# A three-helix minibinder for a YadA-like protein

The target is a YadA-like family protein from Pseudomonadota, possibly a single domain of it: MNPDLTVNSVTTNELKAGPVTINQGGIDAGNTTIQNVAPGKKGTDAVNVDQLNQKIGDVNSNVNKVDNNARAGVAQALATAGLPQAYLPGKSMLAIGGGHYRGETGYAVGFSSISDGGNWIIKGTASGNSRGHFGATAAVGYQW

The starting binder has 65 residues: SNEEEYNKKMAALMPEMKEVHEMALKDEDPEETKRRIVSVLEKMAEITGSPEQKAVAEAAKKKFN

The site is a sheet of target strands carrying L94, I96, Y107, V109, F111, A126 and F134, interspersed with glycines, with a turn around S130 and R131. All three binder helices lie against it. Every structure and binding effect here is predicted by computation, not measured in a laboratory.

Each step mutates the running best, initially the starting binder, and is compared with it. Mutated residues always belong to the binder.

## Helices 2 and 3 against the sheet

Step 1 combines A11G and M44E. In helix 1, A11 only grazes the target from N129 to G132, while M44 in helix 2 rests on A126, S127 and F134. The predicted effect on binding is unfavorable, and the variant has no reliable placement on the target. Glutamate may put a charge against a largely nonpolar patch, and glycine may weaken the helix, but the pair cannot tell us which matters.

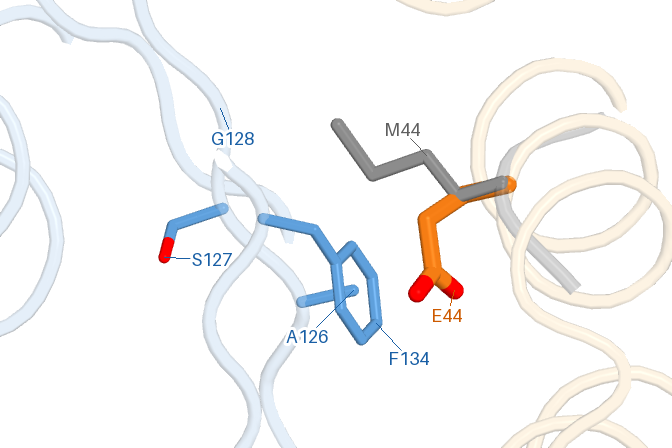
M44E, with the variant laid onto the earlier pose near target A126, S127 and F134; the old side chain is gray, the new one orange and the target blue. Only one of the repeated predictions is pictured each time, with dashes for its possible hydrogen bonds; the text follows the consensus of the predictions, so the two can differ.

Step 2 makes A60R in helix 3, where the alanine sits against target F111. Engineered into the running best, the mutation is predicted to loosen binding. No dependable pose emerges, perhaps because a long, charged arginine cannot fit where a methyl group meets the ring.

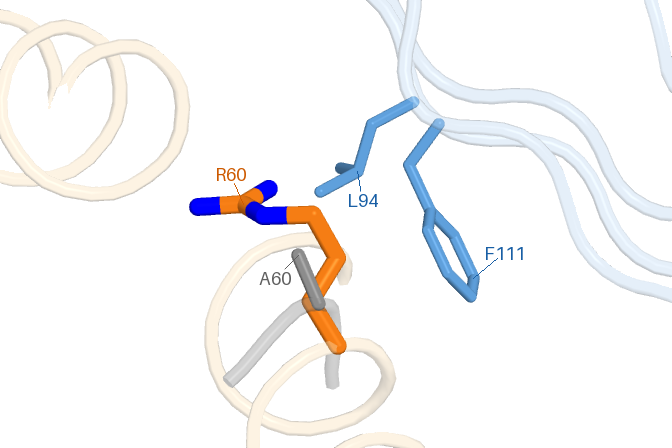
A60R beside target L94 and F111.

Step 3 tries A59V at the neighboring alanine, which also touches target F111. With A59V, the binder likely ranks below the running best. Its position on the target is uncertain. Valine is nonpolar too, but its branched side chain is bulkier and less suited to a helix, and either could upset this close approach.

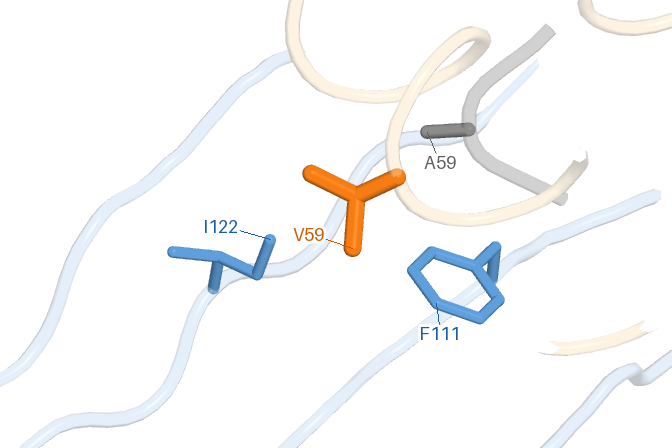
A59V beside target F111 and I122.

Step 4 makes I37V in helix 2, where the isoleucine lies among target L94, I96 and V109. With valine present, the binder's hold is expected to loosen. The modelled complex does not settle, which suggests that this hydrophobic cluster needs the shape and reach of isoleucine. The starting binder remains the running best.

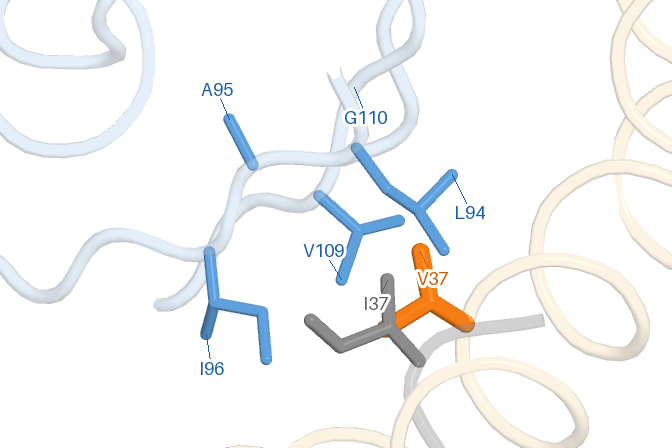
I37V among target L94, I96 and V109.

## Around F134, L94 and V109

Step 5 pairs M10I with V38I. M10 in helix 1 contacts target G132 and F134, and V38 in helix 2 contacts L94. Against the target, the variant is predicted to perform better than the running best, and both mutations are carried forward. Each isoleucine keeps its predecessor's partners, so the contacts alone do not explain the gain. A snugger nonpolar fit is plausible at either position.

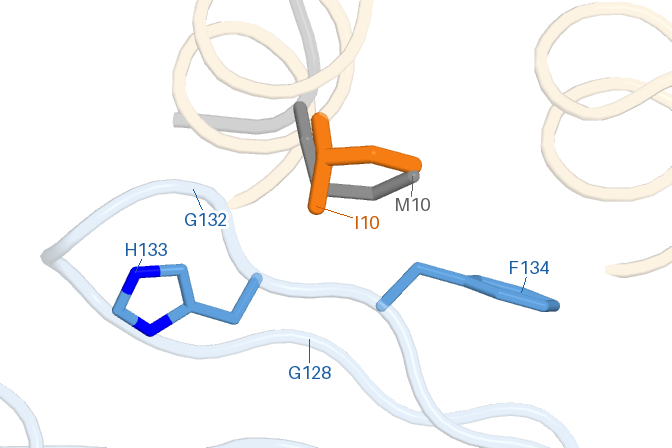
M10I beside target G132, H133 and F134.

Step 6 makes L41F in helix 2, where the leucine touches target V109. Swapped into the running best, the mutation boosts predicted binding and is kept. F41 retains V109 and also reaches G110, F111 and A126. Glycine and alanine leave shallow spaces on a sheet, and the broad ring probably covers surface that leucine leaves open.

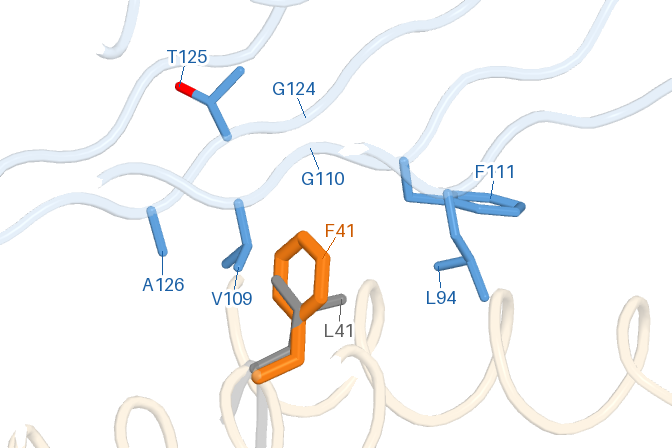
L41F over target V109, G110, F111 and A126.

Step 7 combines I37L and F41V. I37 meets target L94, I96 and V109, and F41 spans V109, G110, F111 and A126. The predicted effect is strongly unfavorable, and no trustworthy pose is found. Valine gives up the ring's coverage, while leucine moves the branch point at position 37. Both could disturb the packing, though their shares cannot be separated.

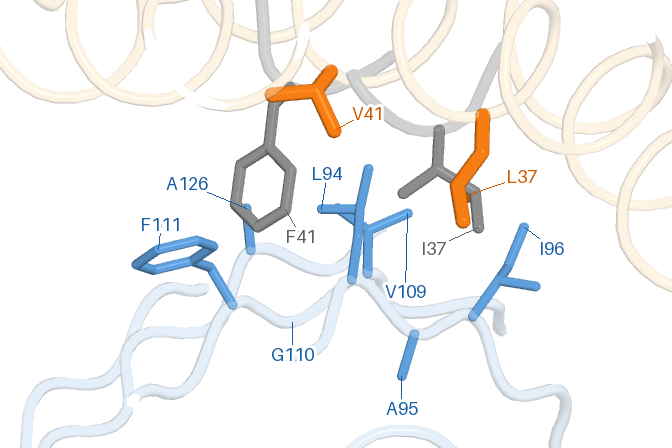
F41V and I37L against target L94, I96, V109, F111 and A126.

Step 8 makes Q53Y in helix 3. In the running best, this glutamine leans on target F134. Introducing tyrosine weakens predicted binding, so Q53 stays. Y53 touches A126 and A136 but leaves F134. The rigid ring may be a poor substitute for a flexible amide, which in the starting complex also hydrogen-bonds to the backbone of target T125.

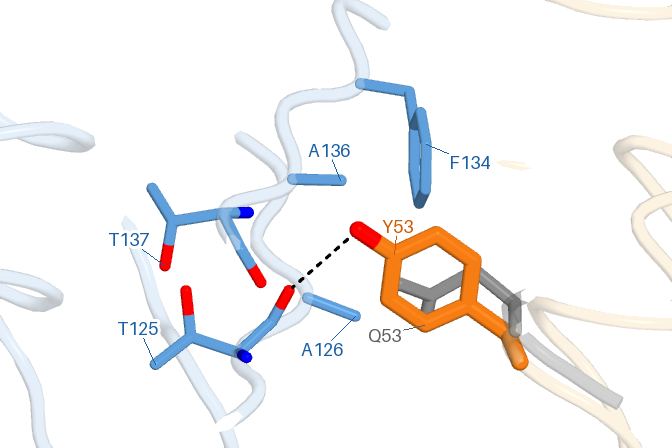
Q53Y near target T125, A126, F134 and A136.

## Helix 1 along Y107

Step 9 makes M17R, replacing a methionine that lies on target Y107 and A108. With M17R, the binder likely ranks far below the running best. R17 keeps Y107 but trades A108 for I96, G97 and G98.

Contacts change along the helix as well. Binder L13 reaches Y107, the backbone of I10 hydrogen-bonds to it, and A11 meets S130. Meanwhile M14 loses G128, K18 loses Y107 and H21 loses I96. Arginine seems to push helix 1 into another arrangement, and the new contacts do not make up for the old ones.

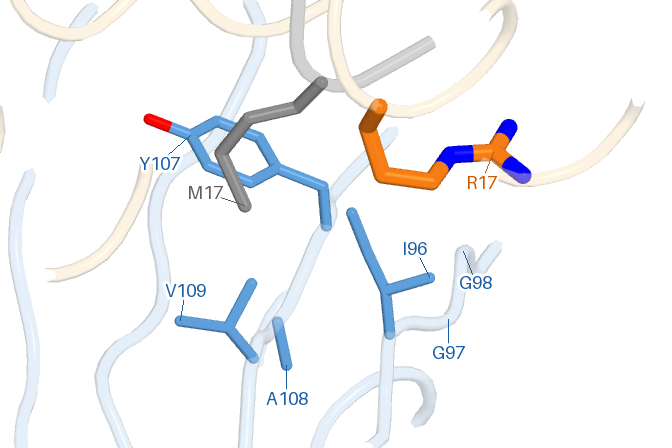
M17R near target I96, G97, G98, Y107 and A108.

Step 10 tries K18V, where the lysine rests against target Y107. With valine there, the binder's hold is expected to loosen greatly. The variant cannot be placed with confidence. Lysine can lay its long chain along an aromatic ring and bring its charge near the ring face, and valine can do neither, which may account for the loss.

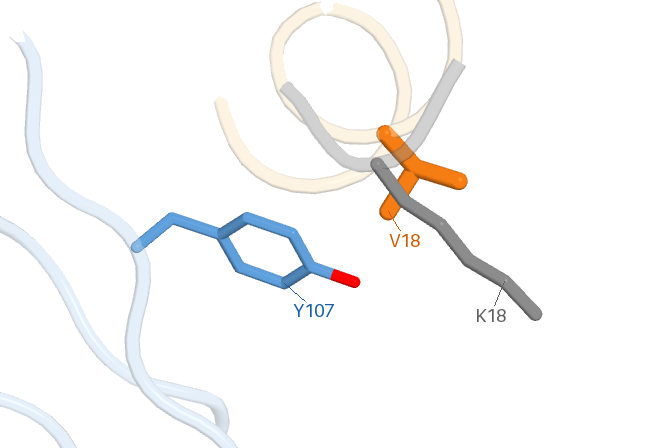
K18V beside target Y107.

Step 11 combines M17I and K18M. Both original residues touch target Y107, and M17 also touches A108. The variant is predicted to perform far worse than the running best, and its pose is unresolved. Methionine offers length at position 18 without the charge, but isoleucine adds a branch at 17 at the same time, so this does not show whether the charge is needed.

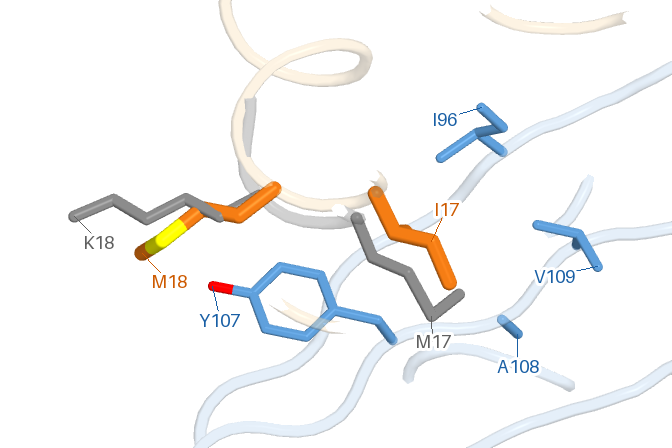
M17I and K18M near target I96, Y107 and A108.

Step 12 makes M17V alone, again replacing the methionine on target Y107 and A108. The mutation severely impairs predicted binding. V17 keeps only Y107, and across the interface binder A59 loses F111. Taken together, the variants suggest that position 17 needs a long, unbranched, uncharged side chain. M17 and K18 both stay.

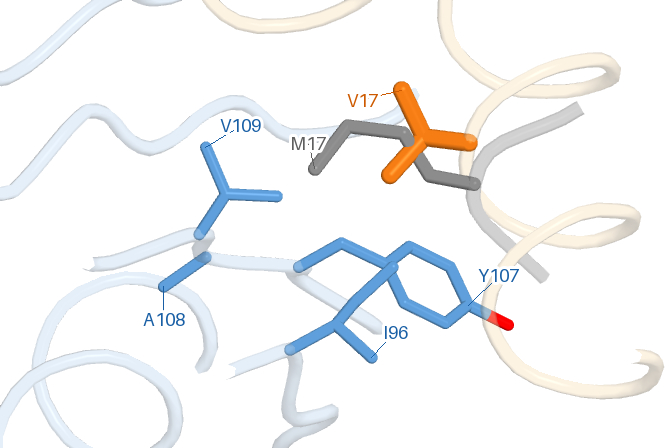
M17V near target Y107, A108 and V109.

Step 13 makes H21F, where the histidine covers target I96, G97 and Y107. The prediction is essentially no effect, and H21 is retained. F21 has the same partners, and binder F41 picks up T125. A flat ring seems to be enough here, with little depending on the polar atoms of histidine.

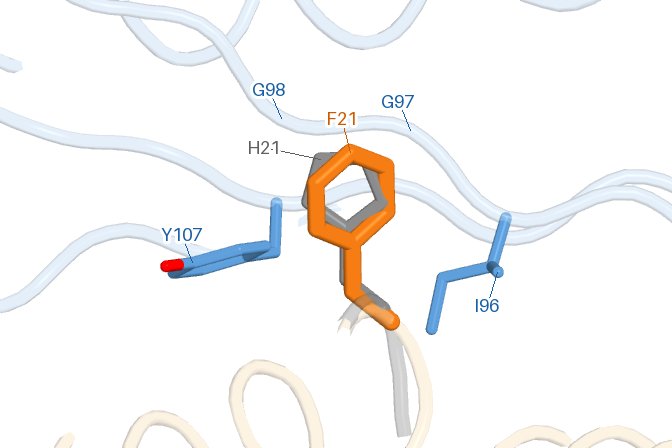
H21F over target I96, G97 and Y107.

## The G132 turn and the neighboring strands

Step 14 makes N7D early in helix 1, where the asparagine touches target G132. Engineered into the running best, the mutation roughly preserves predicted binding and is not adopted. D7 still meets G132, and binder F41 again picks up T125. This peripheral position probably has enough water around it to accept a charge.

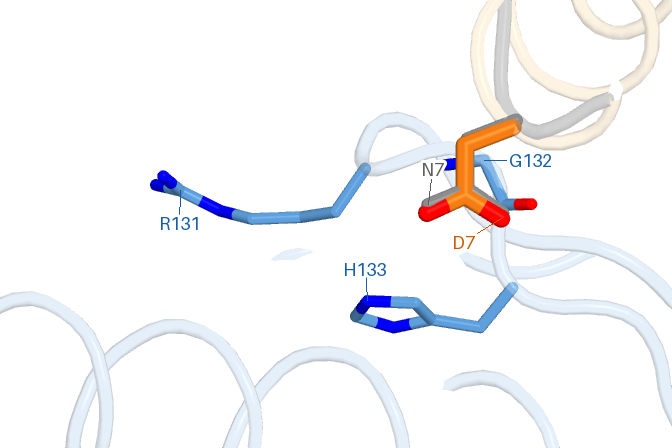
N7D beside target R131, G132 and H133.

Step 15 pairs A11K with V56I. A11 skims the target from N129 to G132, and V56 in helix 3 touches F111 in the running best. With both mutations, the binder likely ranks above the running best, which it now replaces. K11 only brushes S130 and G132, I56 meets G124 instead of F111, and F41 gains T125. Isoleucine may fill the space over the glycine, while lysine may help at the exposed edge. Neither is tested alone.

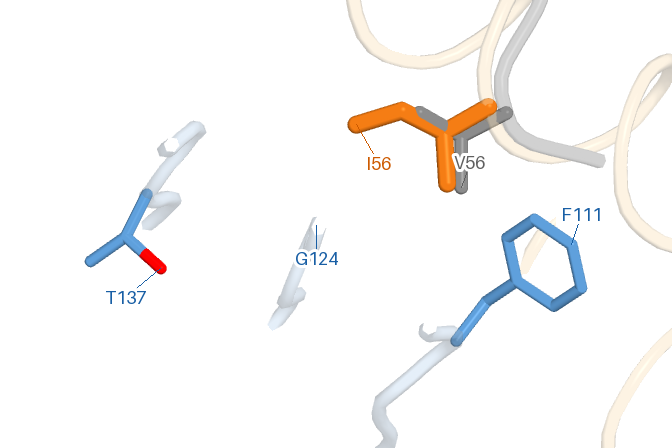
V56I near target F111, G124 and T137.

Step 16 makes I10N, where the isoleucine sits on target G132 and F134. With asparagine present, the binder's hold is expected to weaken sharply. N10 keeps both partners and adds a hydrogen bond to the G132 backbone, but binder Q53 loses F134 and its hydrogen bond to the T125 backbone. Since both methionine and isoleucine serve here, nonpolar cover for F134 appears to be worth more than the added bond.

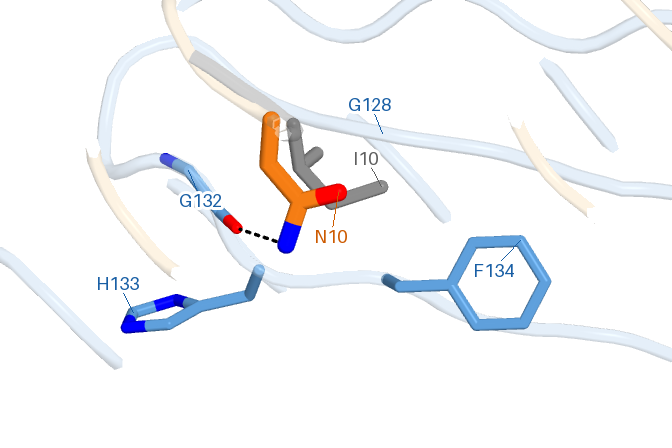
I10N beside target G132, H133 and F134.

Step 17 combines S1D and K63L. S1 has no lasting contact with the target, while K63 in helix 3 lies on S92 and F111. The variant is predicted to perform far worse than the running best. D1 also stays clear of the target, L63 keeps only F111, and binder F41 loses T125. The loss of lysine's reach and polar tip is the likelier cause, although an effect of S1D cannot be excluded.

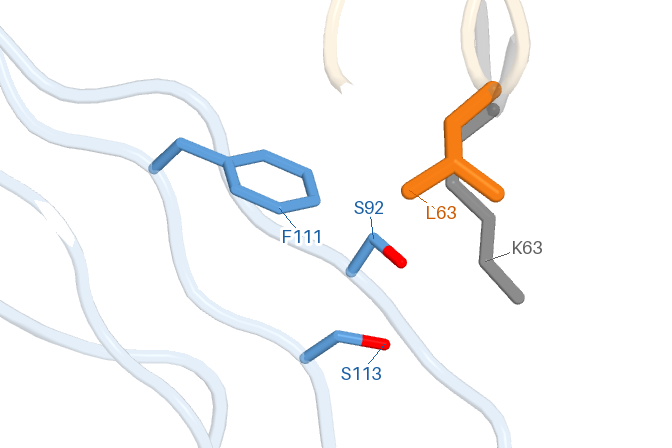
K63L near target S92, F111 and S113.

Step 18 makes M44F, where the methionine contacts target A126, S127 and F134. Swapped into the running best, the mutation improves predicted binding and is kept. F44 holds those partners and adds V109, although binder F41 loses T125 and Q53 loses A136. The ring, one helical turn from F41, probably extends a continuous nonpolar surface from V109 to F134. That reading also fits the poorer prediction for the variant with glutamate here.

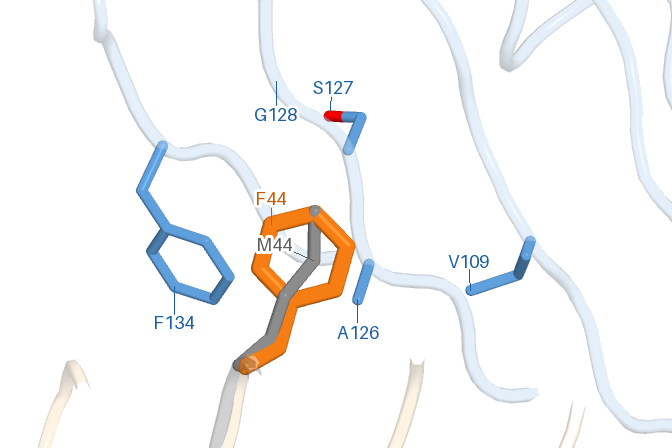
M44F over target V109, A126, S127 and F134.

## What the target asks of a binder

The best design overall carries M10I, A11K, V38I, L41F, M44F and V56I: SNEEEYNKKIKALMPEMKEVHEMALKDEDPEETKRRIISVFEKFAEITGSPEQKAIAEAAKKKFN

Its interface is modelled with confidence, and its predicted binding is far better than that of the starting binder.

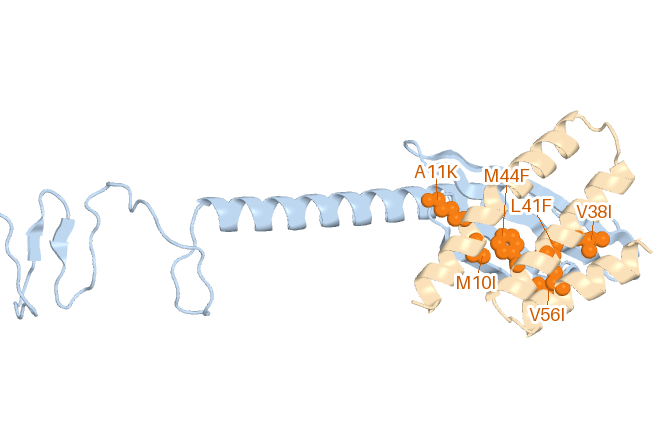
The final complex, with the target pale blue, the binder pale orange and the side chains that differ from the start as orange spheres.

The predictions favor a broad hydrophobic center on helix 2. Phenylalanines at binder positions 41 and 44 cover the target around V109 and A126, and each helps as a single mutation. Beside them, I37 fits among target L94, I96 and V109. The isoleucines at binder positions 38 and 56 are compatible with this surface, but their individual value is unknown, as is that of K11.

On helix 1, the predictions favor a nonpolar residue at 10 against target F134, and the long side chains of M17 and K18 along Y107. Position 21 accepts histidine or phenylalanine, and position 7 asparagine or aspartate. On helix 3, they favor small alanines at 59 and 60 against target F111, glutamine at 53 near the T125 backbone, and probably lysine at 63.

They argue against valine at 17, 18 or 37, extra bulk at 59 or 60, and tyrosine at 53. They also discourage polar or charged replacements at 10, 17 and probably 44, where the target appears to want close nonpolar packing.